User: A tryptophan flanked by glutamates stands out on one helix of my target, a YCII-related domain-containing protein from Microbacteriaceae.

Target: MTDTELWHLLIHTPGPLADPAVPFEQASWYPLHRKLHIRLAEAGYLIASGPLPGRPGAVQTLVRGADTEELSWVATELDRAVVDGFLEVEIVPWAIADSMFDFDDEDDDEDVQPGGGQ

Starting 68-residue minibinder: SPFDGMNEEQLREAYHEMMRQVFRVGFLKAKAMKASSEEAKRELVEEADRSLEQVQELFKKLFEKVRQ

Predicted complex (target, then binder):
Amino acid sequence: MTDTELWHLLIHTPGPLADPAVPFEQASWYPLHRKLHIRLAEAGYLIASGPLPGRPGAVQTLVRGADTEELSWVATELDRAVVDGFLEVEIVPWAIADSMFDFDDEDDDEDVQPGGGQ
Amino acid sequence: SPFDGMNEEQLREAYHEMMRQVFRVGFLKAKAMKASSEEAKRELVEEADRSLEQVQELFKKLFEKVRQ
């Protein structure tokens, strides 16, 4: 709801050591990569994540609230799938200019408290 | 639907705050590993230690709430 925040899109693609014949979820490095999503979710930074249908090995993750530098270091140096060359990651800052994802940020603020301003 | 609905939002936010500090500790340690001087490394480690102390305090509060 801190709406005009800088969000980030993490774009993961196969790295040089990835075997293109192995489905993403069957790769030995997949559990290591999942740790990144768990860190993001537990910190409350994770909005959404998932593969792109029809593009094997491509996974996108939408993040909010995390500091750019912190996210950059955690998503690269602490993701063993990236460190070991199985994934590459691009971190794309996204300045939200239109709050289509938070349609309620200006309208439903009064309804946050039960019974108040209803 | 948790049975402790009265404090559910407070517990969730406290958990997220604790985990944000864990996230920050990870960042600081990674940056310290790549620091260009021993002094920069020491400063990053000291900052990580402060964040880790905050994690420990938040964990104790959460533990007491869940147990009581």

How does the binder sit?

Model: Its first helix lies across that tryptophan, W73, and the target's neighboring R39–Y45 stretch. All structures and binding effects here are computed, not measured.

User: I'm thinking about R20→I/F23→A. Binder R20 hydrogen-bonds to the target's A43 backbone, and F23 nestles among R39, L40, Y45, E70, L71 and V74. Worth it?

Model: Probably not; binding is predicted to fall sharply, with no reliable pose. Losing both a hydrogen bond and a large ring may undermine the interface's center.

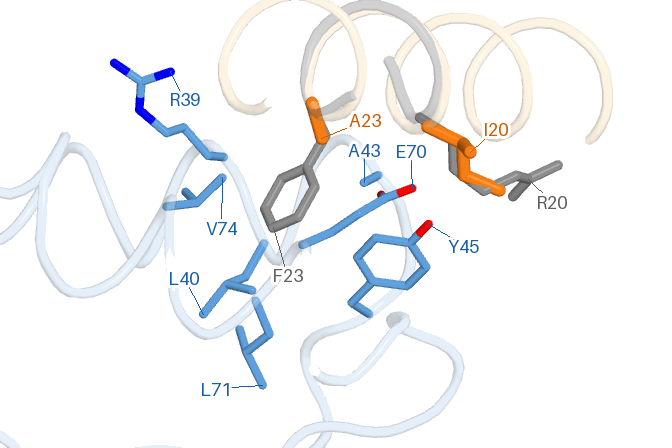
R20→I/F23→A on the earlier pose near target A43, Y45 and V74, with old side chains gray, new ones orange and target residues blue. Throughout, dashed lines are the polar contacts of just the one model drawn; the text goes by what most predictions agree on, which may be fewer bonds.

User: Binder F27 rests against target E69, E70 and W73. Does F27→Y disrupt association?

Model: No, association is predicted to improve. Tyrosine keeps those contacts and hydrogen-bonds to E69, so its hydroxyl likely suits this acidic edge. This variant becomes the working design.

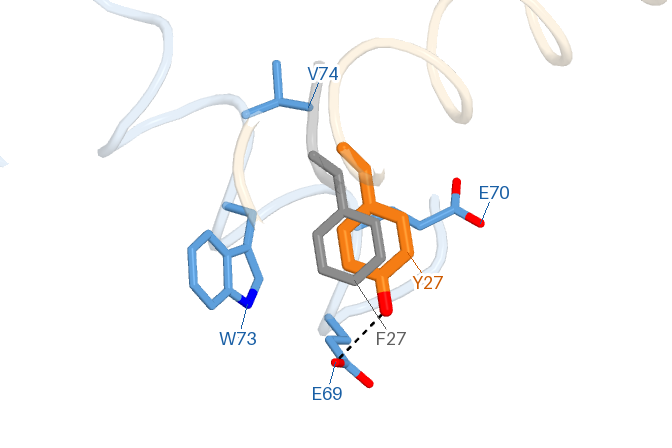
F27→Y beside target E69, E70 and W73.

User: Does R20→Q/K34→G make the complex less stable? Binder R20 holds target A43 and Y45, and K34 leans on W73.

Model: Yes, much less stable in the prediction, and no convincing pose emerges. Glutamine may lack arginine's reach, while glycine offers W73 no side chain.

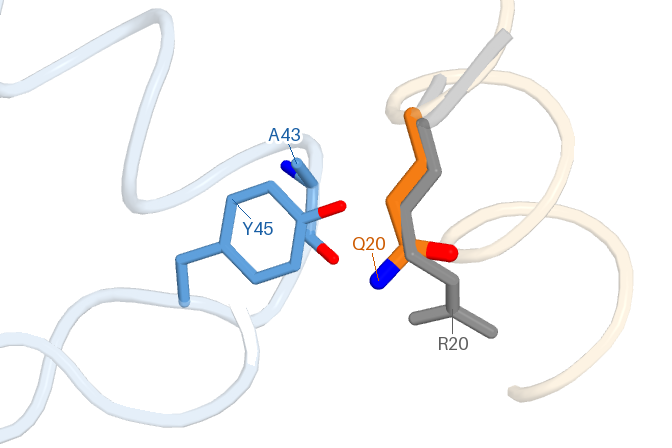
R20→Q on the earlier pose, near target A43 and Y45.

User: Is A30→V/K34→P worthwhile? Binder A30 touches target L78, and K34 touches W73.

Model: Probably not; a large loss is predicted, with the placement uncertain. Valine might crowd the contact, or proline might distort the loop.

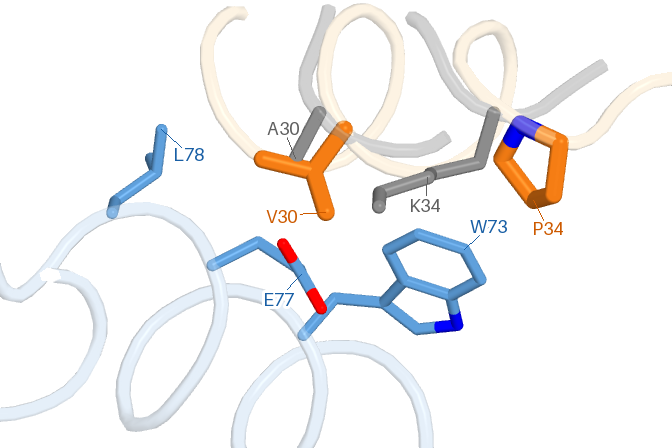
A30→V/K34→P on the earlier pose, near target W73, E77 and L78.

User: Binder Y15 hydrogen-bonds to target E42, and G26 grazes V74 and L78. Does Y15→F/G26→R disrupt association?

Model: Yes, severe disruption is predicted, leaving no trustworthy pose. Arginine may not fit where glycine did, though the swaps aren't separated.

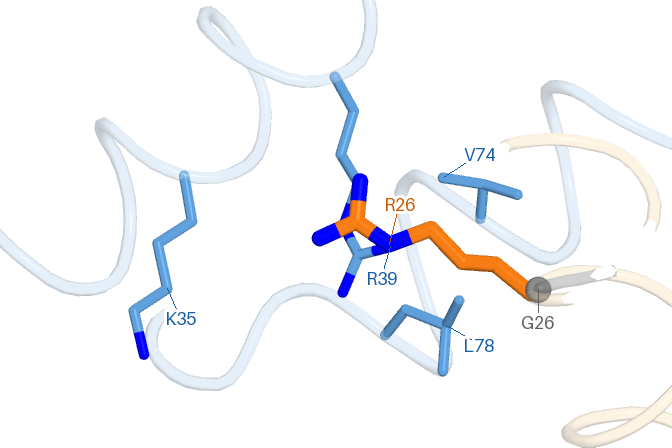
G26→R on the earlier pose, near target R39, V74 and L78.

User: Neither A35 nor Q56 of the binder touches the target steadily. Does A35→D/Q56→E destabilize the complex?

Model: No, it is predicted to become far more stable. The pose shifts, and binder E56 forms a salt bridge with target R39, despite lying near the like-charged E42. Binder M19 also reaches R39, while F23 loses L40, E70 and L71. D35 makes no steady contact, so the bridge is the likelier explanation. Both swaps enter the working design.

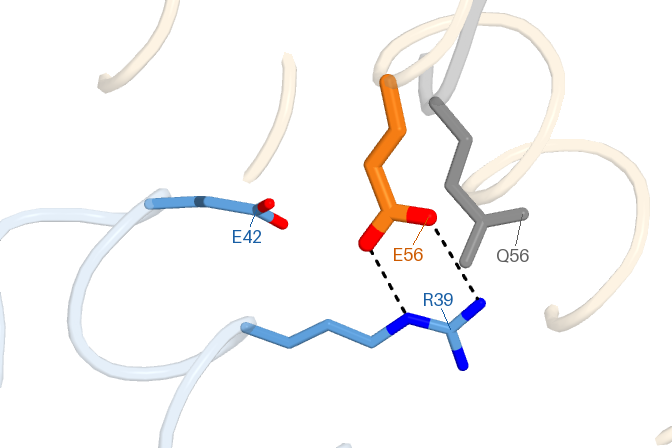
Q56→E near target R39 and E42, with the old binder laid onto the new pose.

User: What about R24→Q/E53→D? Binder R24 forms a salt bridge with target E70, and E53 brushes K35 and R39.

Model: Binding is predicted to drop steeply. Binder D53 gains salt bridges with target K35 and R39, but Q24 hardly reaches E70. The lost bridge may outweigh the new ones.

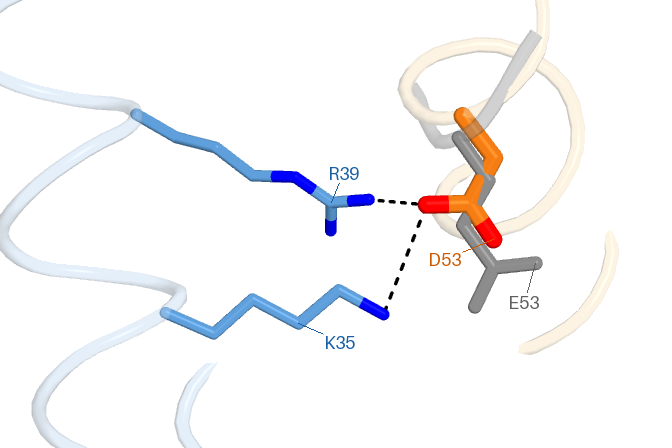
E53→D near target K35 and R39.

User: Does E13→D/Y27→M disrupt association? Binder E13 has no steady partner, while Y27 bonds to target E69 and rests on E70 and W73.

Model: No, predicted association is about unchanged. In a shifted pose, binder M27 contacts target Y45, A66, E70, W73 and V74, and binder K31 pairs with D67, perhaps offsetting the lost hydrogen bond. D13 stays unengaged. The working design keeps E13 and Y27.

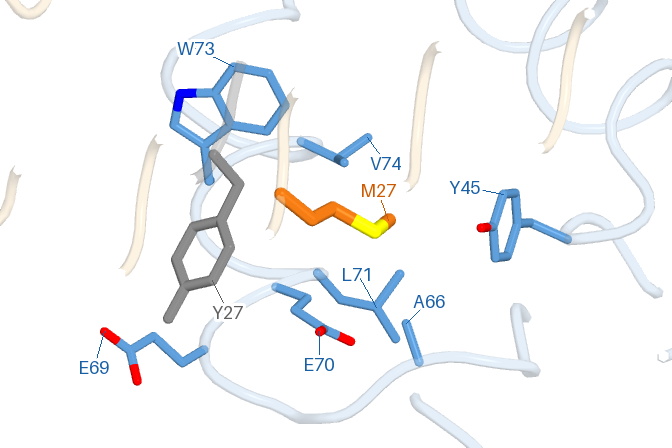
Y27→M among target Y45, A66, E70, W73 and V74.

User: Binder F23 now touches target R39, A43, Y45, V74 and L78, and R24 pairs with E70. Does F23→Y/R24→K lower stability?

Model: Yes, the modelled complex is less stable. Binder Y23 hydrogen-bonds to the target's R39 backbone, but K24 only skims E70. Positive charge alone may not replace arginine's reach, or the hydroxyl may be awkward in this largely nonpolar patch.

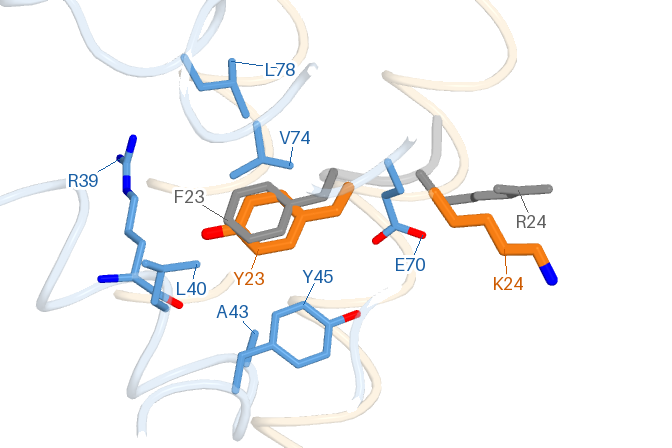
F23→Y/R24→K near target R39, Y45 and E70.

User: Is H16→N worth it? Binder H16 bonds to the target's E42 backbone and lies against E42, A43 and G44.

Model: Not for binding; little change is expected. Asparagine keeps the backbone bond and the A43 contact, which apparently suffice. H16 stays.

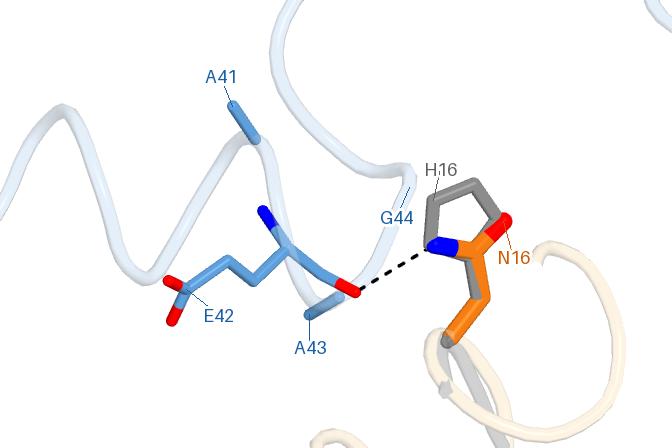
H16→N beside target E42, A43 and G44.

User: Binder Y15 hydrogen-bonds to target E42, and D49 forms a salt bridge with R39. Does Y15→F/D49→N disrupt association?

Model: No, the prediction favors it. Binder F15 still rests on E42, and N49 hydrogen-bonds to R39. The contacts don't explain the gain, but both swaps join the working design. That makes G26→R the likelier cause of the earlier loss involving Y15→F.

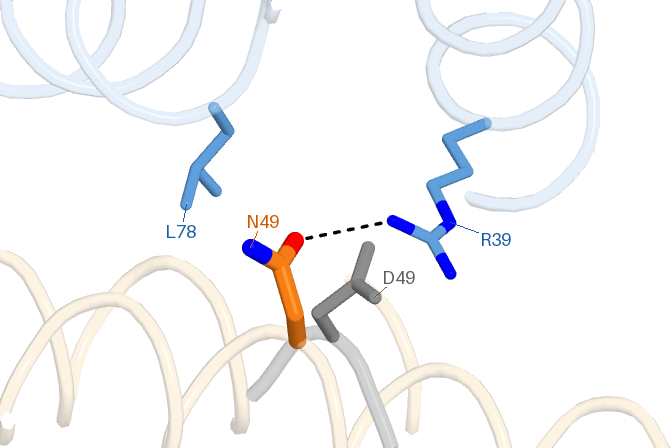
D49→N near target R39 and L78.

User: Does F23→I/R24→D weaken the complex? Binder F23 covers the patch around target Y45 and V74, and R24 pairs with E70.

Model: Yes, greatly, by prediction, and no dependable pose remains. Aspartate would face E70's like charge, and isoleucine may fill the patch poorly.

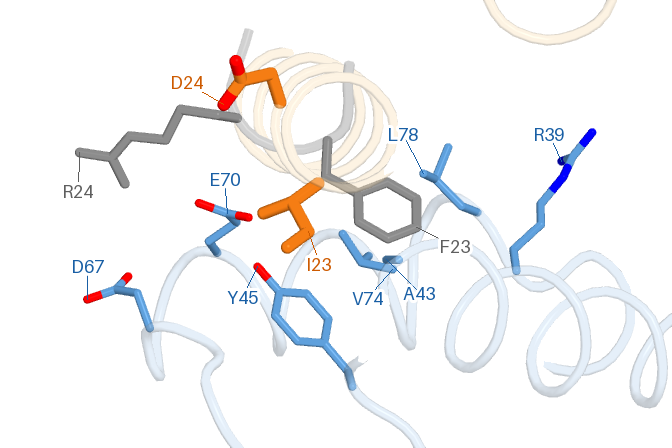
F23→I/R24→D on the earlier pose, near target Y45, E70 and V74.

User: Is G5→Q/K31→Y worth trying? Binder G5 just grazes target G115, and K31 now has no steady contact.

Model: Probably not; predicted binding falls sharply, without a reliable pose. Such sparse contacts don't explain it, though the binder's loop may need glycine's flexibility.

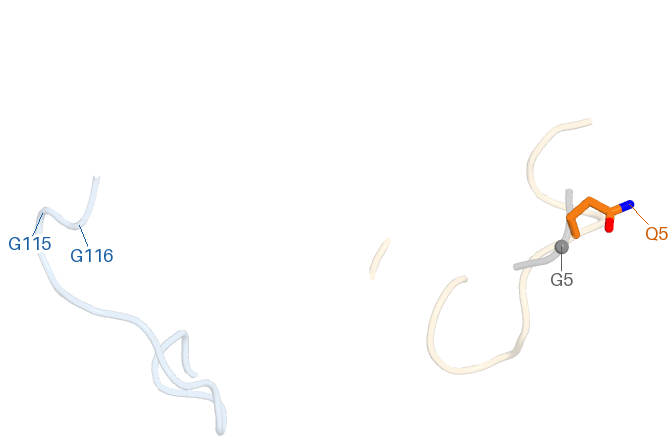
G5→Q near target G115 and G116.

User: Binder N7 and Q10 both hydrogen-bond to the target's Q113 backbone, and Q10 touches V112 and P114. Does N7→Q/Q10→K disrupt association?

Model: Yes, heavy disruption is expected, with no clear placement. Holding the target's tail may depend on amides of just these lengths.

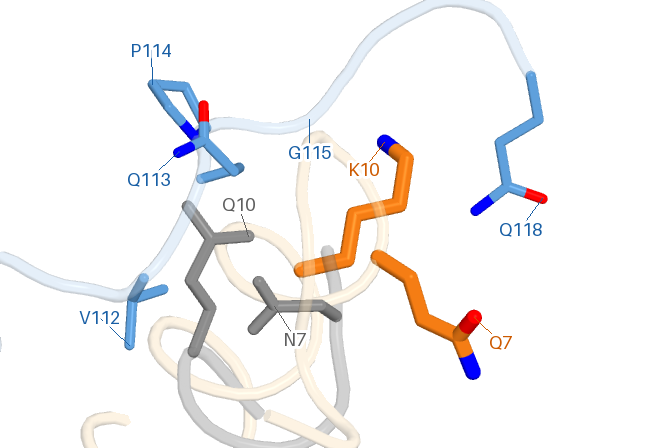
N7→Q/Q10→K on the earlier pose, near target V112, Q113 and P114.

User: Does G26→F/E56→Q reduce stability? Binder G26 brushes target W73, and E56 bridges to R39.

Model: Yes, predicted stability falls a long way. The pose moves, and binder F26 meets target R39 and L78, but Q56 has no steady contact and binder V45 leaves E77. Added bulk and lost charge could both contribute.

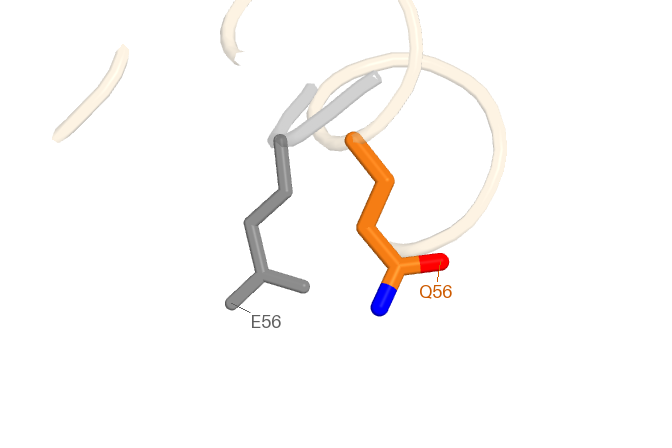
E56→Q, with the old binder laid onto the new pose.

User: And is E53→R/E56→N worthwhile? Binder E53 grazes target R39, and E56 pairs with it.

Model: Probably not; a large fall in binding is predicted. Neither new residue holds the target, and in the shifted pose binder M19 loses R39 and A43. Removing two acids and adding an arginine probably makes this face unwelcoming to R39.

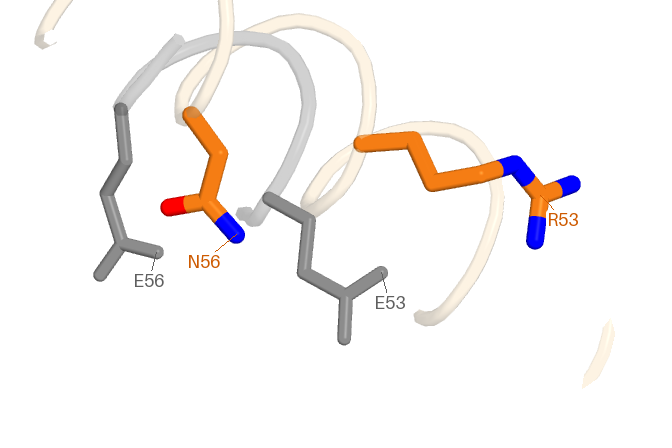
E53→R/E56→N, with the old binder laid onto the new pose.

User: Which design comes out best?

Model: The one carrying Y15→F/F27→Y/A35→D/D49→N/Q56→E, with a confidently modelled interface and far better predicted binding than the start.

Its sequence: SPFDGMNEEQLREAFHEMMRQVFRVGYLKAKAMKDSSEEAKRELVEEANRSLEQVEELFKKLFEKVRQ

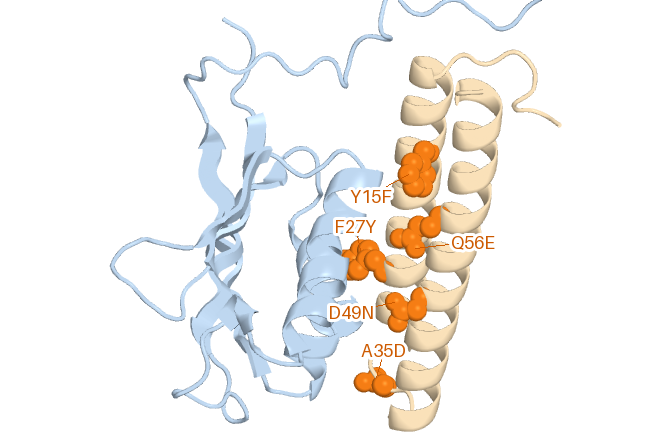
The final complex, target pale blue and binder pale orange, with side chains changed from the start as orange spheres.

User: What does this target want from a binder?

Model: The predictions favor binder F23 on the patch around target Y45 and V74, flanked by R20 at the A43 backbone and R24 at E70. Binder position 27 suits tyrosine, or methionine, against W73. Target R39 favors binder E56, with N49 alongside, while E42 takes F15 packing and a backbone hydrogen bond from histidine or asparagine at 16. Binder N7 and Q10 hold the target's tail.

They disfavor bulk at binder 26, losing the acid at 56, and replacing either arginine or F23. Those warnings come from paired swaps, so each position's share remains uncertain.